# Shaping a minibinder against ribose-5-phosphate isomerase

The target, ribose-5-phosphate isomerase from Pentapetalae: MSALSLRSPPSTLHRHRHHHQHHNAPTRLILRSPYFNLRTRAHKTLPIKALSATSLTQDDLKKLAADKAVEYIRSGMILGLGTGSTAAFVVDKLGALLKSGQLKDIVGIPTSKCTHDQAAALGIPLSTLDQHPKLDLAIDGADEVDPNLDLVKGRGGALLREKMVESASDKFVVVVDDSKLVSGLGGSGLAMPVEVVQFCWKYNLIRLEELFREDSCVAKLRLGDSDKPYVTDNMNYIVDLYFEKPIRDSEAAGREISALEGVVEHGLFLNMATAVLIAGKDGLAVKTK

The starting binder, 92 residues long: SSSSSALSDEELERMYERLDKFLRENLGVSIEEVEPMYEYLMKEKGSPTKADAKEIVEANGDDDLSEEEKEAIAEQIVRIFMVLDVREKRRQ

The site has three parts. One target helix presents L64 among the charges of D60, K63, D67, K68 and E71. A long, mostly looped stretch of the target offers hydrophobic F36, L38, L51 and L56, and another loop carries K281 and D282. Binder helices 1 and 4 meet the charged helix, while helices 2 and 3 gather around target F36.

Every structure and binding outcome here is computed, not measured. Each variant is made from, and compared with, the best design so far, called the parent.

## Helix 3 and the target's loops

Does I56→L undermine what the starting binder already does well? No, the prediction is that it builds on it. In helix 3, isoleucine rests against target F36, whereas leucine reaches both F36 and L31. The binder shifts, bringing its V29 onto target F36 and its F22 onto target S55, while giving up some other packing. Leucine branches farther from the backbone, which may fit this hydrophobic patch better. This variant becomes the parent.

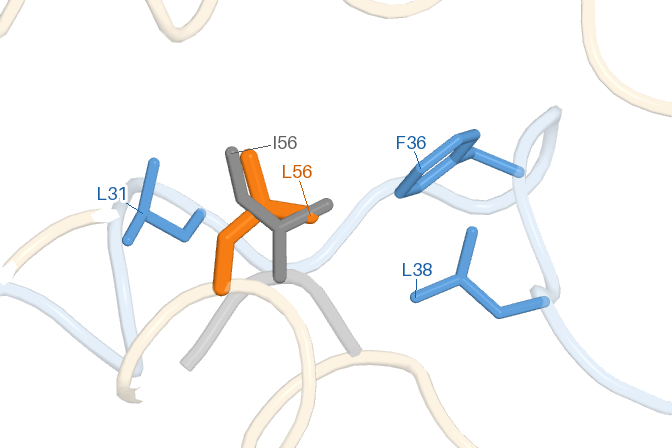
I56→L near target L31, F36 and L38, with the old side chain gray, the new one orange and target residues blue. In every panel, a dashed line is a polar contact in that particular model; the text goes by what most predictions agree on, which may be fewer bonds.

Does E25→D/E75→I strengthen binding? No, predicted binding gets weaker. In helix 1, E25 makes a backbone hydrogen bond to target H43, but aspartate finds no lasting partner. In helix 4, isoleucine still lies against target K281, though without a charge to complement it. The binder also moves, losing helix 1 contacts with target L46, L51 and S55. Either change could be responsible, and neither is kept.

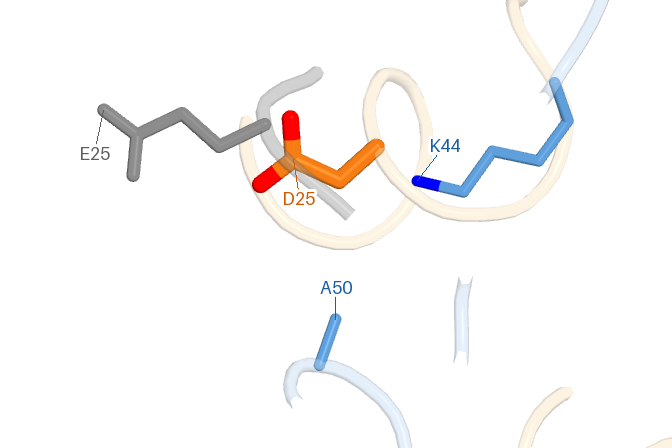
E25→D, shown with target K44 and A50.

How does D62→T/E68→V alter the interaction? The modelled interaction is diminished. The binder's loop residue D62 leans on target R39, while threonine only grazes R41. In helix 4, valine loses the contact E68 has with target I48. Removing two acids near an arginine-bearing loop may be costly, though the pose moves too. The parent stays.

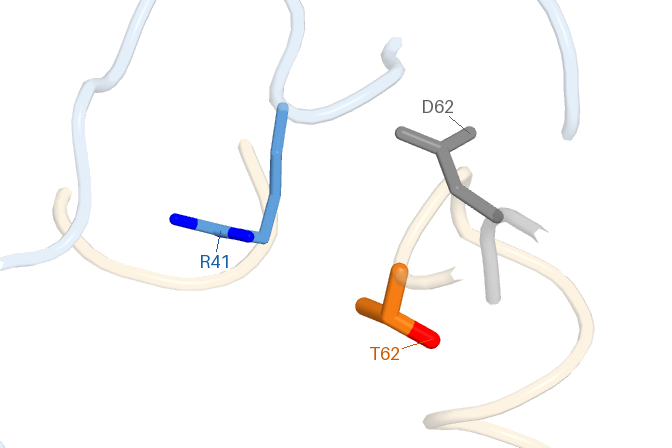
D62→T, shown with target R41.

Is S1→N/N60→R likely to make the binder stickier? No, it is predicted to be less sticky. Binder position 1 has no stable contact either way. N60, in helix 3, hydrogen bonds to the backbone of target L31, S33 and L38 and touches F36. Arginine trades all this for a bond to the backbone of target T40. The short amide's lost network is the likelier cause, and both changes are dropped.

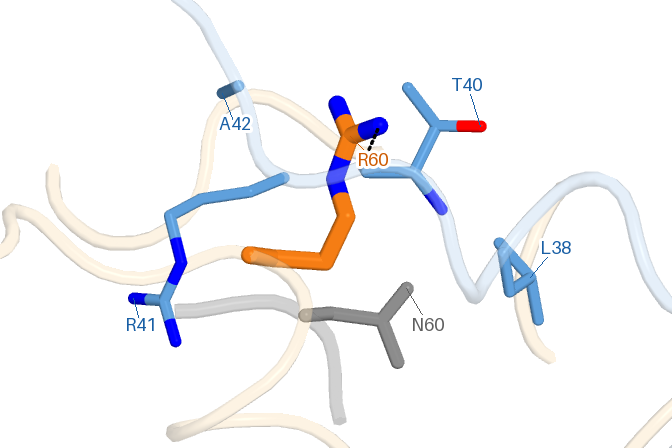
N60→R, shown with target L38, T40, R41 and A42.

## Helix 4 and the binder's N-terminus

Does the binder hold the target better with E75→R? No, it is predicted to bind far worse. Glutamate sits against target K281, so arginine would plausibly set one positive charge beside another. That remains an inference, because the variant cannot be placed on the target with any confidence. E75 stays.

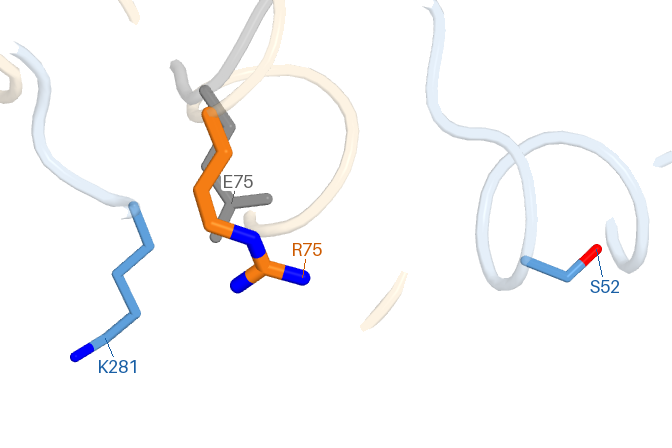
E75→R, shown with target S52 and K281.

Is it true that S4→G/Q76→L would leave binding unaffected? Yes, computed binding is essentially unaffected. Near the binder's N-terminus, S4 rests on target F89, which glycine merely brushes. In helix 4, leucine gives up Q76's hydrogen bonds to target L51 and S55. The shifted binder gains backbone hydrogen bonds with target L38 and R39, which may compensate. The parent is retained.

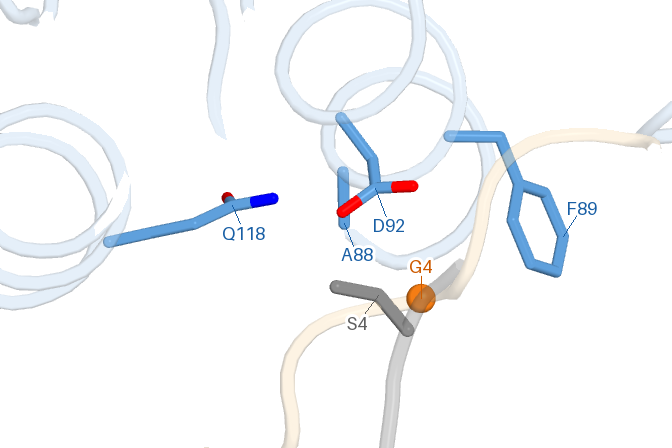
S4→G, shown with target A88, F89, D92 and Q118.

Does V86→A/K89→R undermine what the parent does well? No, it is predicted to improve on it. Near the end of helix 4, alanine surrenders most of valine's contact with target L64. Arginine keeps lysine's salt bridge to target E71 and adds one to D67, despite the positive K68 nearby. Its broad charged tip spanning two acids is an appealing explanation, but neither change is tested alone. Both pass into the parent.

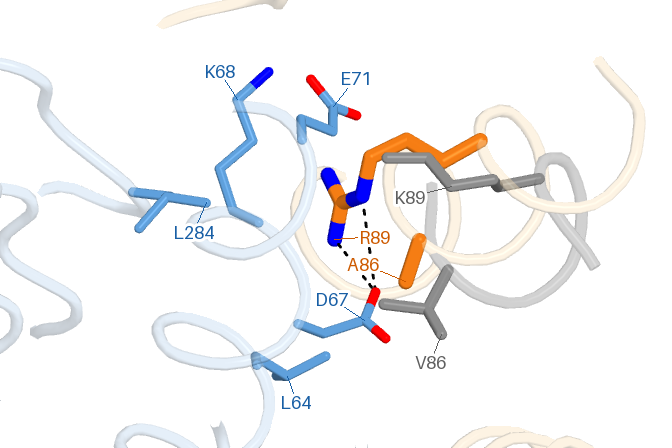
V86→A/K89→R, shown with target L64, D67, K68, E71 and L284.

## Helices 2 and 3

Does L56→I, restoring the binder's original residue, strengthen binding? No, predicted binding weakens, so leucine stays. Here both side chains touch only target F36, so reaching L31 cannot be the whole reason for leucine's advantage. The binder shifts again, its V29 leaving target F36 and its F22 leaving target S55. Together, the two comparisons suggest that shape at this position influences how the whole binder sits.

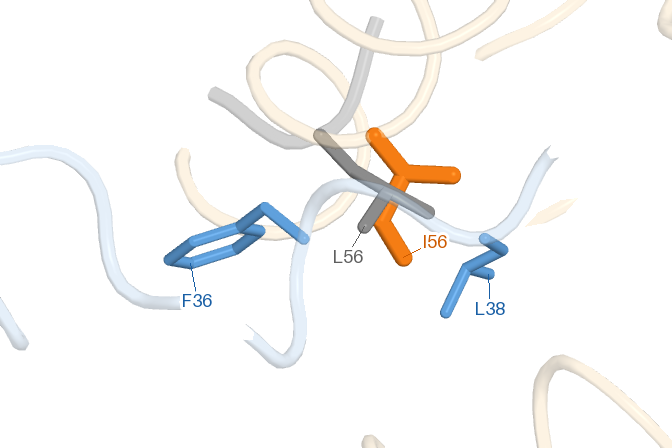
L56→I, shown with target F36 and L38.

What does E44→V do to the interaction? It leaves the modelled interaction much as it is. Neither side chain at this helix 2 position engages the target steadily, which may be why losing the charge matters little. The change is not kept.

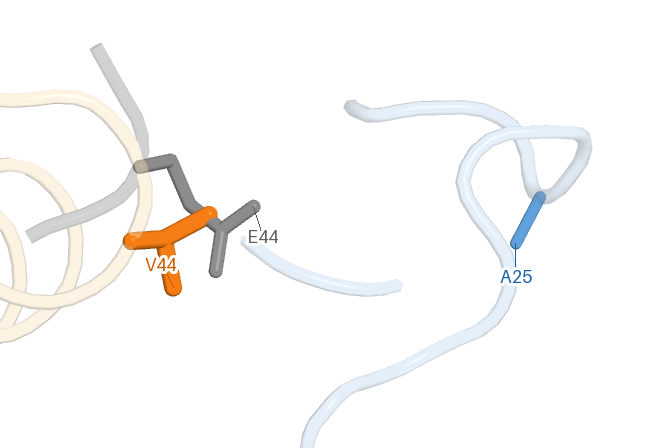
E44→V, shown with target A25.

Is Y40→V likely to make the binder stickier? No, its expected grip is about the same. Also in helix 2, tyrosine has no regular partner in this parent, while valine meets target L6. Elsewhere, binder M82 loses target L284, perhaps offsetting the gain. Y40 remains.

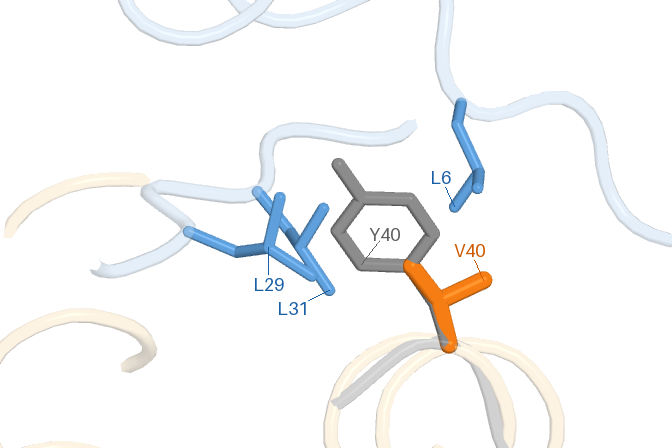
Y40→V, shown with target L6, L29 and L31.

## Helix 1 and the charged target helix

Does the binder bind better with E11→D? Yes, better, by prediction. Glutamate forms a salt bridge with target K63 but also lies close to the negative D60. The shorter aspartate keeps the bridge without that close approach, probably easing repulsion. Binder L19 also settles against target S55 and L56. This variant is the new parent.

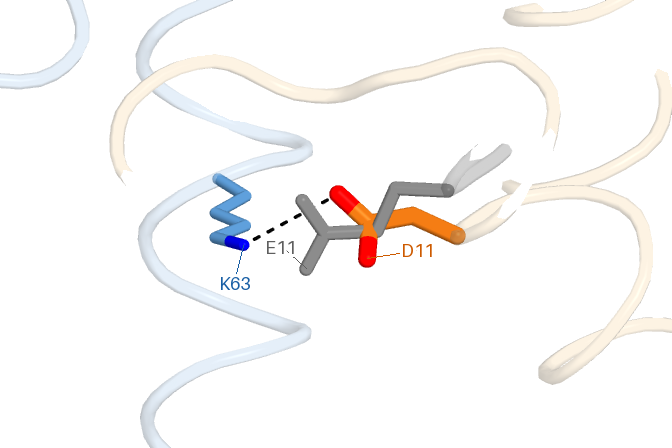
E11→D, shown with target K63.

## Along the target's loops

Is it true that A59→E would leave binding unaffected? Yes, predicted binding hardly moves. In helix 3, alanine skims target L31 and R32, whereas glutamate forms a salt bridge with R32. The pairing may barely repay the cost of drawing charges from water, and helix 4 loses contacts with target L51 and A53. Alanine stays.

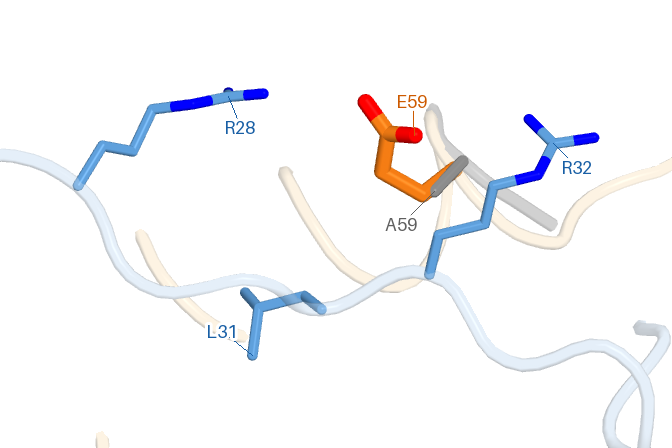
A59→E, shown with target R28, L31 and R32.

Does L65→F undermine the parent? No, it keeps pace in the prediction. In this binder loop, leucine scarcely reaches target L38, while the larger ring lies against L38 and R39. Binder I73 loses its own contact with target L38, so packing may simply be redistributed. The change is left behind.

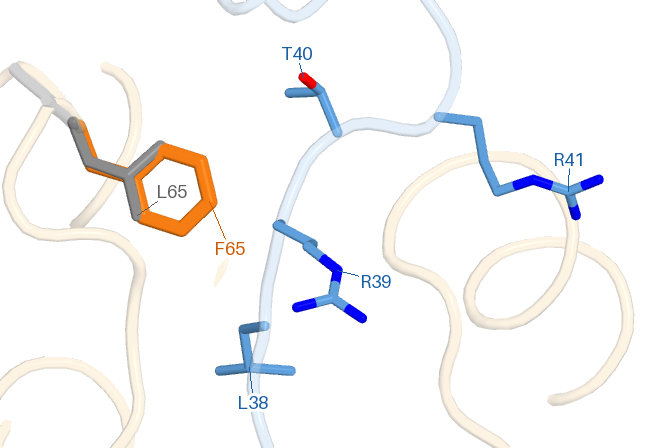
L65→F, shown with target L38, R39, T40 and R41.

Does K50→R/R79→Y strengthen binding? Yes, it strengthens predicted binding. In helix 3, arginine preserves lysine's salt bridge to target D282 and adds a hydrogen bond to the backbone of K281. In helix 4, R79 touches only target L56, whereas tyrosine fits against T54, L56, L61 and K281, its ring apparently linking separate parts of the site. The pose shifts, and the credit cannot be divided between the changes. Both are kept.

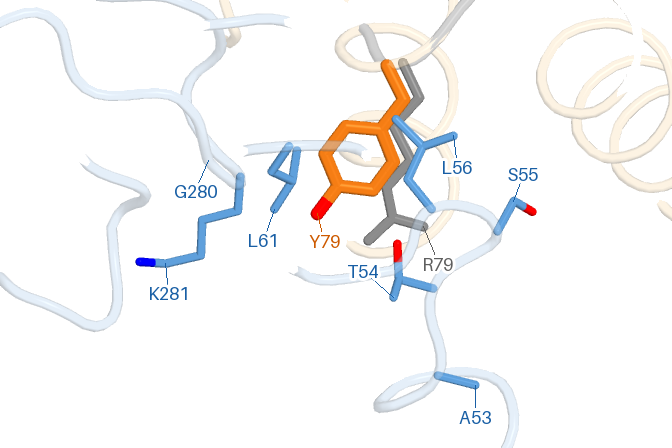
R79→Y, shown with target A53, T54, S55, L56, L61, G280 and K281.

## The whole interface

The best design carries E11→D/K50→R/I56→L/R79→Y/V86→A/K89→R. It is predicted to bind far better than the starting binder, with a confidently modelled interface.

Its sequence: SSSSSALSDEDLERMYERLDKFLRENLGVSIEEVEPMYEYLMKEKGSPTRADAKELVEANGDDDLSEEEKEAIAEQIVYIFMVLDARERRRQ

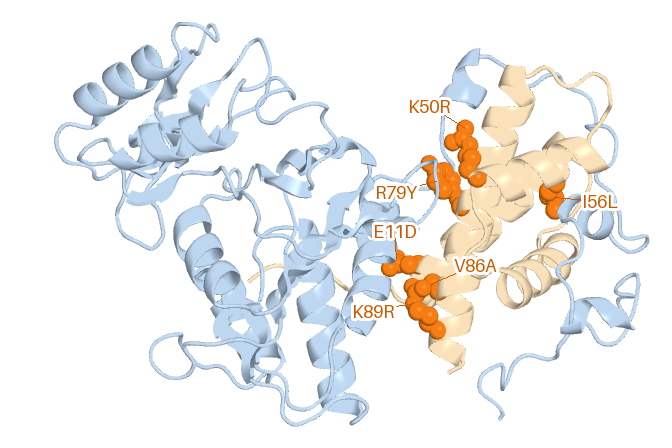
The final complex, with the target pale blue, the binder pale orange and side chains that differ from the start as orange spheres.

So what does this target want? Against its F36 patch, the predictions favor leucine over isoleucine at binder position 56, with the short amide of binder N60 holding the target's backbone. Along its charged helix, they favor aspartate at binder position 11 for target K63, and arginine at 89, tested together with alanine at 86, for target D67 and E71. Binder L7, M15 and M82 supply hydrophobic cover for target L64. Near target K281 and D282, they favor binder R50 and Y79 as a pair, with E75 retained.

The predictions argue most strongly against arginine at binder position 75. They also disfavor the paired changes that remove the binder's N60, its E25 and E75, or its D62 and E68. An added contact is not enough by itself, as binder positions 40, 59 and 65 show: each gains one with no clear gain in predicted binding.